# Shaping a minibinder against a DUF3168 domain-containing protein

The surface this minibinder covers on its target, a DUF3168 domain-containing protein, is built largely from loops, with contributions from strands and a helix. It mixes aromatic rings, leucines and prolines with a few charged side chains.

Target sequence: MVEAKIIAALGPLVNDRVYPDTATADTPLPFITFQRAGGAPLVYVDGTLPDKANARMQINVWGKGRAEVSRVMAAVEEALCSAPAFGLPLGGPIDRSDELTGFKGAQQDFSIWYERS

Starting binder: QNITLEDSDGTEFELSFKPFDDKDERPREYKKQFKKMIRKIIKEVKKKKKKKHHHHHHHKIKLKVLKFILKNLDKATPDEEDLMLLNIAELLQQ

Predicted starting complex, target first:
């Protein structure tokens, strides 16, 4: 369950404020949302590669200011790309802002391998 | 046993090791050969970075990931080794 891997890895960073898709309007900052943005089929080469599934996961960090968001997203990258998830960052973070709330945000995508079932 | 990985330019990298029946009994030679392959990949990425300067951002990310895996491979469990191998296979296709 790839969602469980993400919640377990990122929960400690934001006092368990890690949500699929969206958070409620009264959620304290900072918080993290995530959504599946696809998965890449692996091009098979000679030999036997481990049999795991892939998910491309979009991670969104929301916070009060740019410094906080950048700090939290750096911690996200460290957590997801370390044990036990060992994800692969798919580029650097992209800055975002929510005009309605004034919240600062960042988005970064990660490739996560997980057990098929 | 051989596992062969290939980058987008057709360069091949081999992971060769003695067969084993259960990954939980994976020989220490496996990590040694895995590190050897990673070092060869790092060398190739550095070579291409100098040659293709306008793609510097992509090569910088690749080197960061490869160095992180190399640093942490000694403490990796067999399952973590498998995740690292899949990440490298995916990264080589980028």

At the outset, binder helix 2 lies against target Glu77, Cys81 and the loop from Phe86 to Gly91. Helix 3 shares that loop and extends across target Trp113 to Leu49, Pro50 and Lys52. All structures and binding effects here are a prediction model's presumably reasonable guesses, not measurements. Each mutant is made from, and compared with, the current lead, meaning the best design so far.

## 1. E90D

Binder Glu90, in helix 3, rests against target Leu88 and hydrogen-bonds to Ser111 and Trp113. With E90D on the binder, predicted binding falls far below that of the starting design. The model cannot place the mutant reliably. Aspartate keeps the charge but is one methylene shorter, so it may fail to reach glutamate's partners.

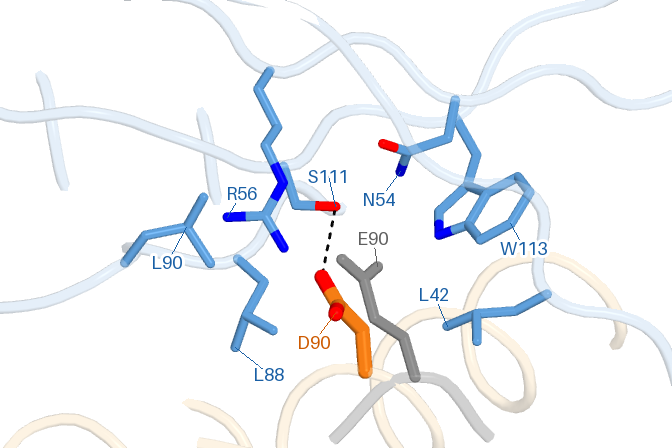
E90D, with the old side chain in gray, the new one in orange, and target residues including Leu88, Ser111 and Trp113 in blue. Here and below, any dashes link polar atoms that lie close in one sampled model; the text counts only contacts that most of the models share.

## 2. V65Q/L86F/A89M

Binder Val65, in helix 2, touches target Leu88 and Pro89. In helix 3, Leu86 meets target Pro50, Lys52 and Trp113, while Ala89 grazes target Leu42 and Leu49. According to the model, V65Q/L86F/A89M greatly decreases binding. No dependable arrangement emerges, and the loss cannot be assigned to any one substitution.

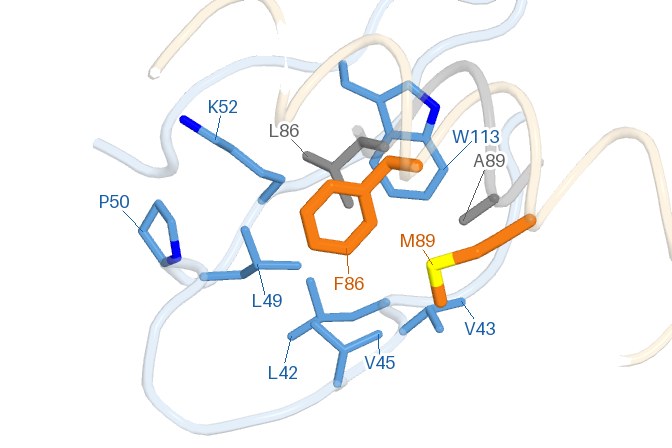
L86F and A89M near target Leu42, Leu49, Pro50 and Trp113.

## 3. L86Y

Here binder Leu86, lying against target Pro50, Lys52 and Trp113, changes alone. In the L86Y mutant, predicted binding is weaker than in the current lead. Tyrosine reaches target Tyr44 and hydrogen-bonds to Asp51, but leaves Lys52, and binder Glu90 loses its bond to target Trp113. The larger ring may cost its neighbors more than it gains.

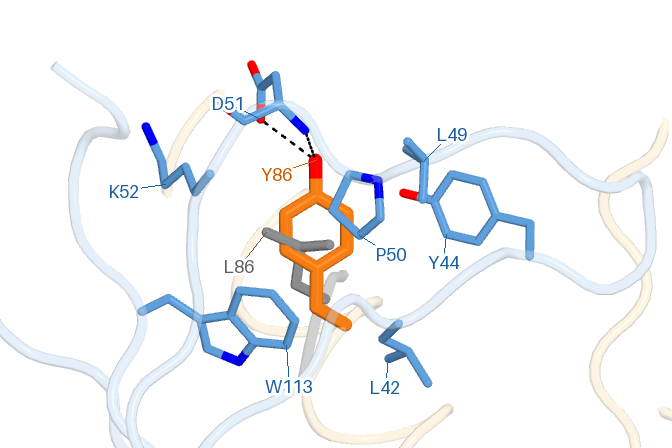
L86Y among target Tyr44, Pro50, Asp51, Lys52 and Trp113.

## 4. Q93F

Binder Gln93, late in helix 3, has no consistent target partner. Modelled affinity after Q93F stands below that of the current lead. Phenylalanine picks up target Val43, and binder Asn87 gains a hydrogen bond to target Trp113, so the contacts do not explain the decline.

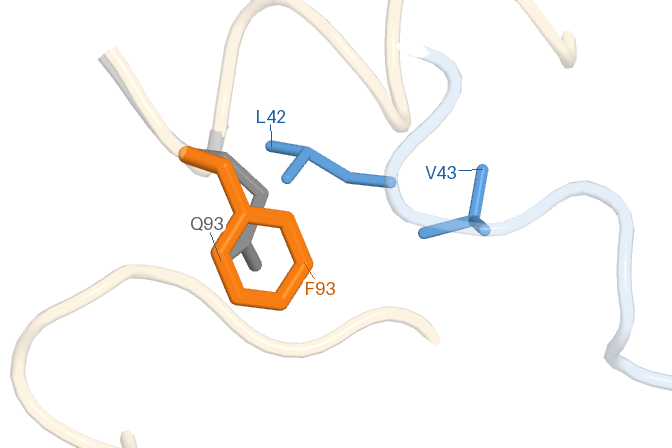
Q93F beside target Leu42 and Val43.

## 5. I69Y

Binder Ile69, in helix 2, makes no lasting contact with the target. I69Y sends predicted binding sharply up, and this mutant becomes the current lead. Tyrosine settles against target Phe86, while binder Asn87 gains contact with target Leu88 and a hydrogen bond to Trp113. The longer aromatic side chain probably covers hydrophobic surface that isoleucine cannot reach.

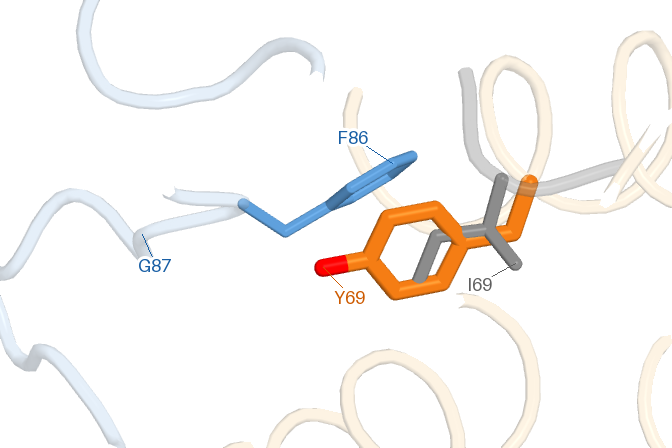
I69Y beside target Phe86 and Gly87.

## 6. E90Y

Binder Glu90 still touches target Leu88 and hydrogen-bonds to Ser111 and Trp113. The model indicates that E90Y greatly decreases binding. The ring lies against target Leu88, Leu90 and Trp113 without those hydrogen bonds, and helix 2 loses contact with target Pro89 and Gly91. Together with E90D, this suggests that the site needs a carboxylate at glutamate's reach.

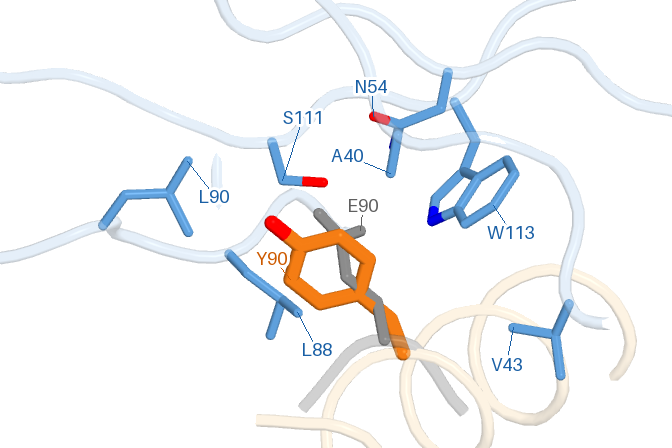
E90Y among target Leu88, Leu90, Ser111 and Trp113.

## 7. L83F

Binder Leu83, in helix 3, nestles among target Lys52, Phe86 and Trp113. The L83F mutant is predicted to hold the target far more weakly than the current lead does. Phenylalanine trades target Phe86 for Tyr114, and neighboring binder residues lose contacts with target Leu49 and Pro50. Its bulk may lever the helix away from that loop.

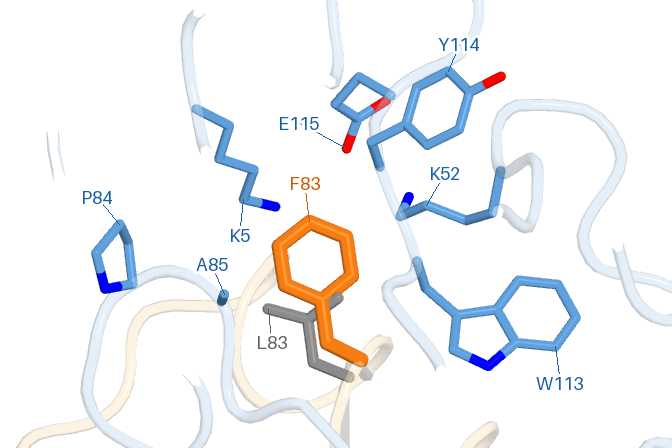
L83F near target Lys52, Trp113 and Tyr114.

## 8. N87R

Binder Asn87, in helix 3, touches target Leu88 and hydrogen-bonds to Trp113 and the Phe86 backbone. Computed affinity after N87R stands far below that of the current lead. Arginine adds bonds to target Ser111, but helix 2 loses contacts, including the salt bridge from binder Lys64 to target Glu77. Fitting so long a side chain here probably disturbs the adjacent helix.

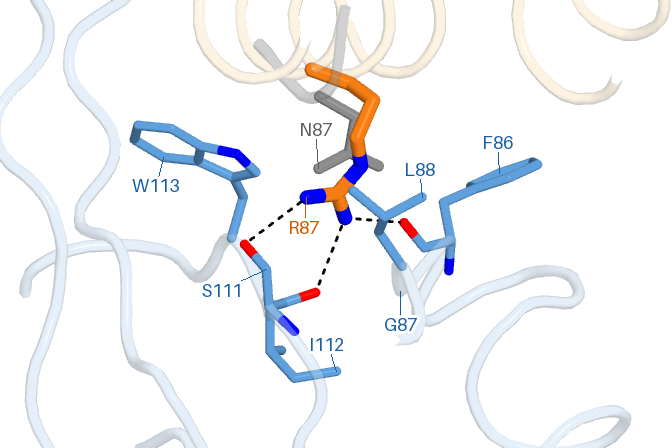
N87R among target Phe86, Gly87, Leu88 and Ser111.

## 9. D82M

Binder Asp82, in helix 3, leans on target Pro50. With D82M, predicted binding is down against the current lead. Methionine meets target Leu49 instead, while binder Leu85 loses that residue and binder Leu86 loses target Pro50 and Lys52. The added hydrophobic group seems to displace existing packing.

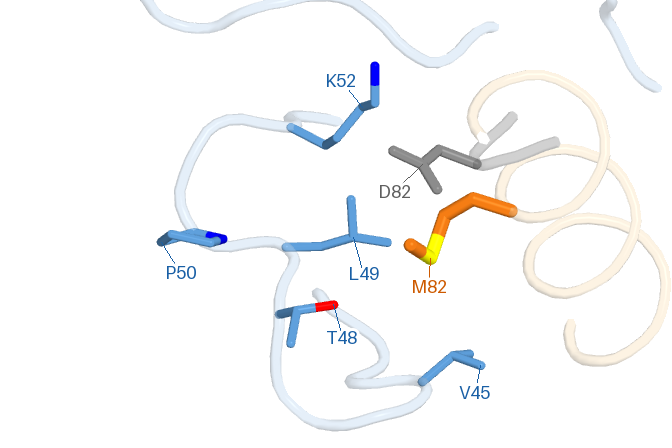
D82M near target Leu49, Pro50 and Lys52.

## 10. L86W

In the current lead, binder Leu86 contacts target Leu49, Pro50, Lys52 and Trp113. According to the model, L86W decreases binding by a large margin. The binder shifts, and tryptophan touches target Tyr44 and Trp113 while giving up leucine's loop partners. The indole is probably too large for the original seating.

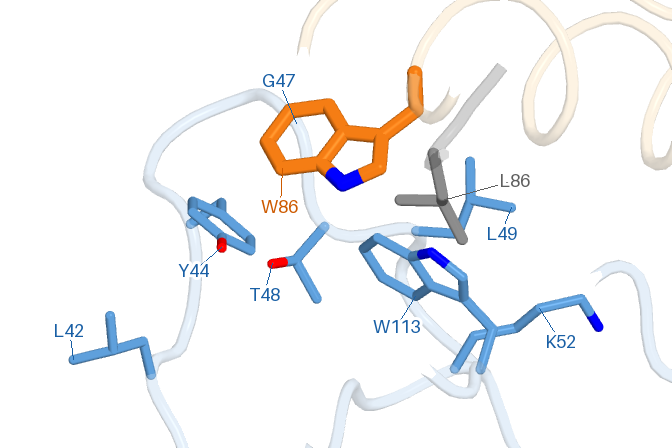
L86W among target Tyr44, Leu49, Lys52 and Trp113.

## 11. T4S/K23A/N87L

Binder Thr4, in strand 1, forms a backbone-to-backbone hydrogen bond with target Asp46, and binder Lys23, in a loop, has no regular target contact. Binder Asn87 touches target Leu88 and bonds to Phe86 and Trp113. In the T4S/K23A/N87L mutant, predicted binding is far weaker than in the current lead. Its position on the target is uncertain. Losing the polar group at binder position 87 is a plausible cause, but the substitutions are not tested separately.

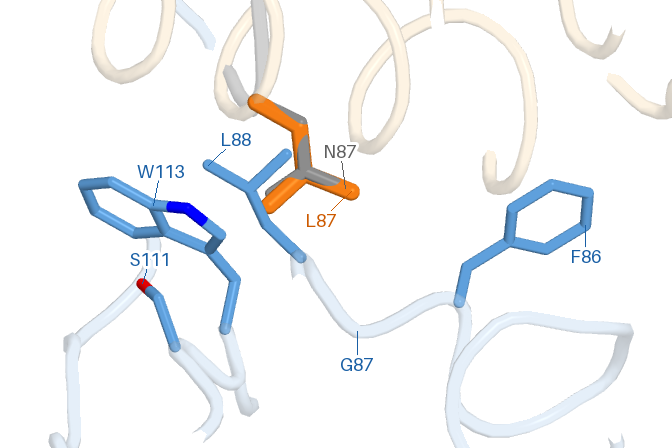
N87L, laid onto the earlier design's pose, near target Phe86, Leu88 and Trp113.

## 12. E6L

Binder Glu6, in strand 1, lies against target Tyr44. Expected affinity after E6L stands below that of the current lead. Leucine finds no stable partner, and binder Glu90 loses its hydrogen bond to target Trp113. The branched side chain may follow the target ring less easily than flexible glutamate does.

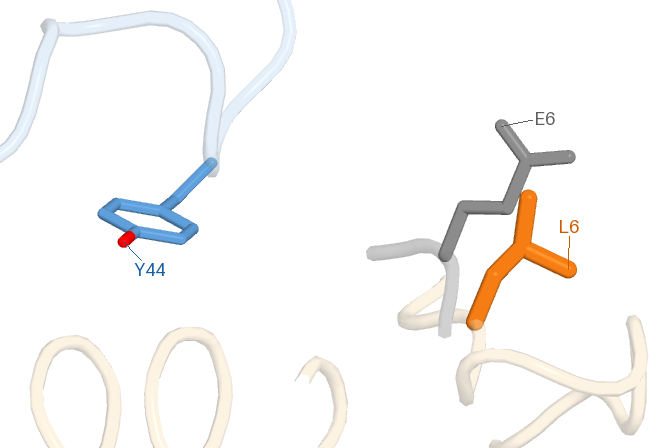
E6L beside target Tyr44.

## 13. L86Y

This substitution returns in a binder carrying Tyr69, replacing the leucine that meets target Leu49, Pro50, Lys52 and Trp113. With L86Y, modelled binding is down against the current lead. Tyrosine keeps only target Pro50 and Trp113, and binder Asp79 loses its salt bridge to target Lys52. A looser hold on that loop may outweigh contacts gained elsewhere.

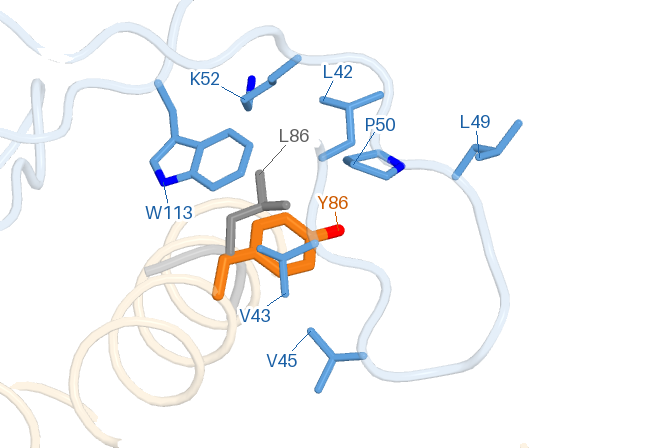
L86Y near target Leu49, Pro50, Lys52 and Trp113.

## 14. N87S

Binder Asn87 links the target's Phe86 backbone and Trp113 through hydrogen bonds and also touches Leu88. According to the model, N87S increases binding, so it joins I69Y in the current lead. Serine retains only the bond to target Phe86. Some nearby packing is lost, but binder Tyr69 now bonds to that same backbone and binder Phe68 reaches target Glu78. A small polar residue may let helix 2 settle more favorably.

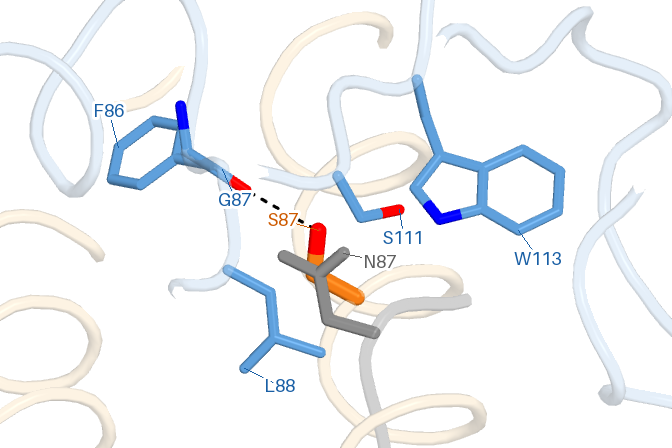
N87S near target Phe86, Leu88 and Trp113.

## 15. I61R/N72G/L91M

In binder helix 2, Ile61 touches target Pro89 and Gly91, and Asn72 touches target Phe86. Binder Leu91, in helix 3, rests on target Leu88. The I61R/N72G/L91M mutant is predicted to bind more strongly than the current lead and takes its place. Arginine keeps isoleucine's partners and adds a salt bridge to target Glu77, glycine only brushes Phe86, and methionine stays on Leu88. Binder strand 1 also gains contacts with target Val45 and Asp46. The new charge pair is an appealing explanation, but no mutant isolates it.

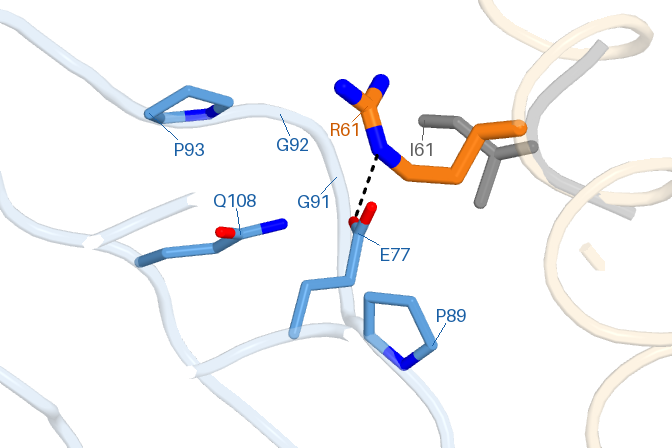
I61R near target Glu77, Pro89 and Gly91.

## 16. L86Y

In the updated lead, binder Leu86 still sits among target Leu49, Pro50, Lys52 and Trp113. Predicted affinity after L86Y stands about level with that of the current lead, which keeps leucine. Tyrosine holds target Pro50, Lys52 and Trp113, adds Val45 and hydrogen-bonds to Asp51, while binder Thr4, Asp79 and Asp82 lose interactions. Gains and losses appear to cancel here, suggesting that this substitution's cost depends on the surrounding sequence.

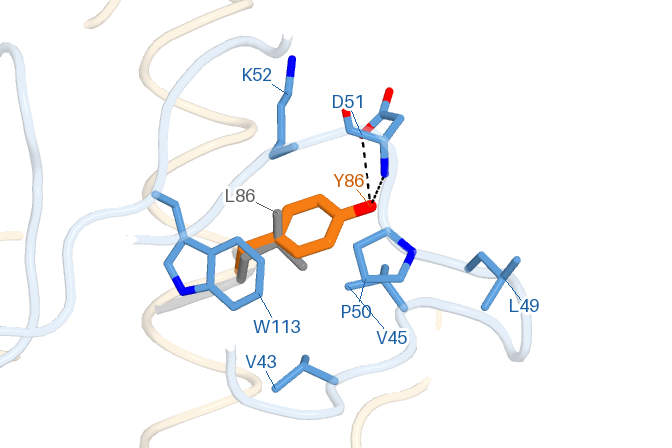
L86Y among target Val45, Pro50, Asp51, Lys52 and Trp113.

## 17. M84I

Binder Met84, in helix 3, touches target Phe86. With M84I, computed binding is essentially flat, and the current lead stays. Isoleucine meets the same ring, although a few contacts elsewhere lapse. Either hydrophobic shape seems adequate.

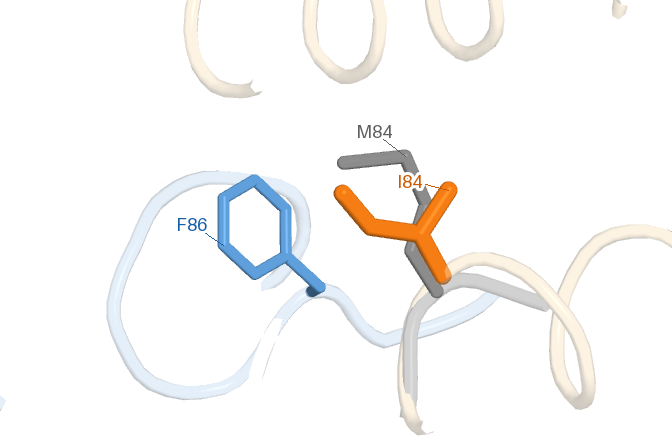
M84I beside target Phe86.

## 18. L83I

Binder Leu83 now contacts target Lys52, Trp113 and Tyr114. In the model, L83I leaves binding largely unaffected, and it is not carried forward. Isoleucine keeps only target Trp113, while binder Leu85 regains target Leu49. Unlike phenylalanine, a side chain of leucine's size apparently fits without disturbing the helix.

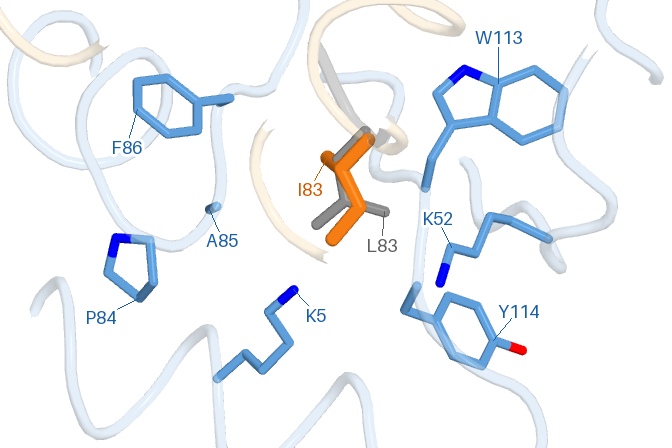
L83I near target Lys52, Trp113 and Tyr114.

## 19. E80Y

Binder Glu80, early in helix 3, lies against target Pro84 and Phe86. The E80Y mutant is expected to bind about as strongly as the current lead, which is retained. Tyrosine has the same partners, with some contacts gained and others lost elsewhere. The ring seems to offer little beyond what glutamate supplies.

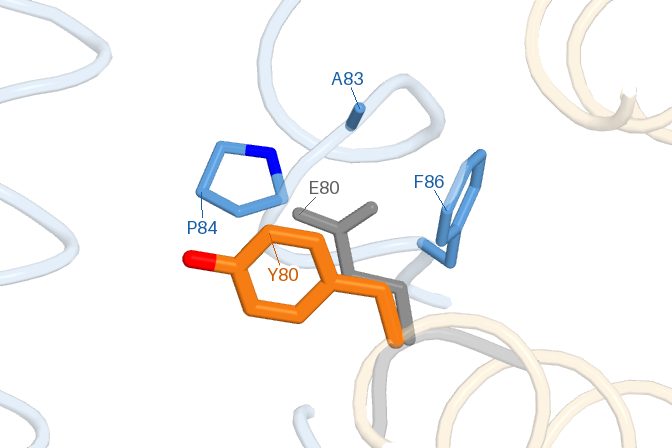
E80Y near target Ala83, Pro84 and Phe86.

## The resulting design

The best design overall is mutant 15, which carries I61R/I69Y/N72G/N87S/L91M relative to the start. Its predicted binding is far better than the starting binder's, and its interface is modelled with confidence.

Final binder: QNITLEDSDGTEFELSFKPFDDKDERPREYKKQFKKMIRKIIKEVKKKKKKKHHHHHHHKRKLKVLKFYLKGLDKATPDEEDLMLLSIAEMLQQ

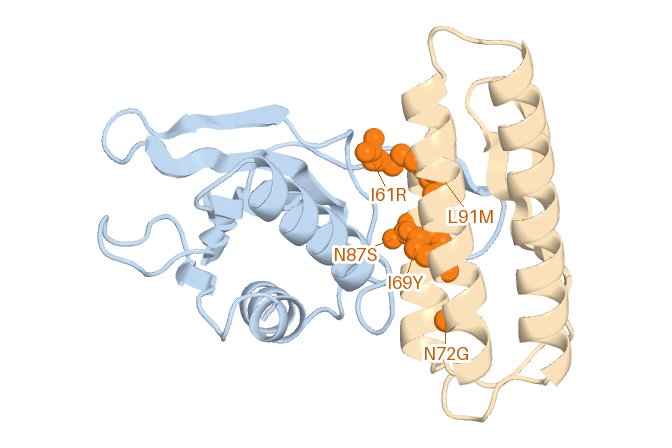
The whole final complex, with the target in pale blue, the binder in pale orange, and side chains that differ from the start as orange spheres.

## What this target wants from a binder

The predictions favor two helices gathered around the target's Phe86 loop and Trp113. On binder helix 2, the clearest gain comes from tyrosine at position 69, which in the final design covers target Cys81 and Phe86 and hydrogen-bonds to the loop backbone. Binder Val65 and Phe68 add hydrophobic packing, while Arg61 and Lys64 offer positive charge to target Glu77. The benefit of binder Arg61, Gly72 and Met91 is supported only as a set.

On binder helix 3, the model prefers glutamate at 90 to reach target Ser111 and Trp113, small polar serine at 87, leucine or isoleucine at 83, and leucine at 86, where tyrosine at best draws level. Position 84 accepts methionine or isoleucine, and position 80 glutamate or tyrosine. Binder strand 1 extends the interface along target Val45 and Asp46.

The predictions argue against replacing binder Glu90 and against crowding helix 3 with phenylalanine at 83, tryptophan at 86 or arginine at 87. The hydrophobic substitutions E6L, D82M and Q93F are also disfavored. Extra bulk looks most useful where it reaches the target's Phe86 from helix 2 and leaves the neighboring contacts in place.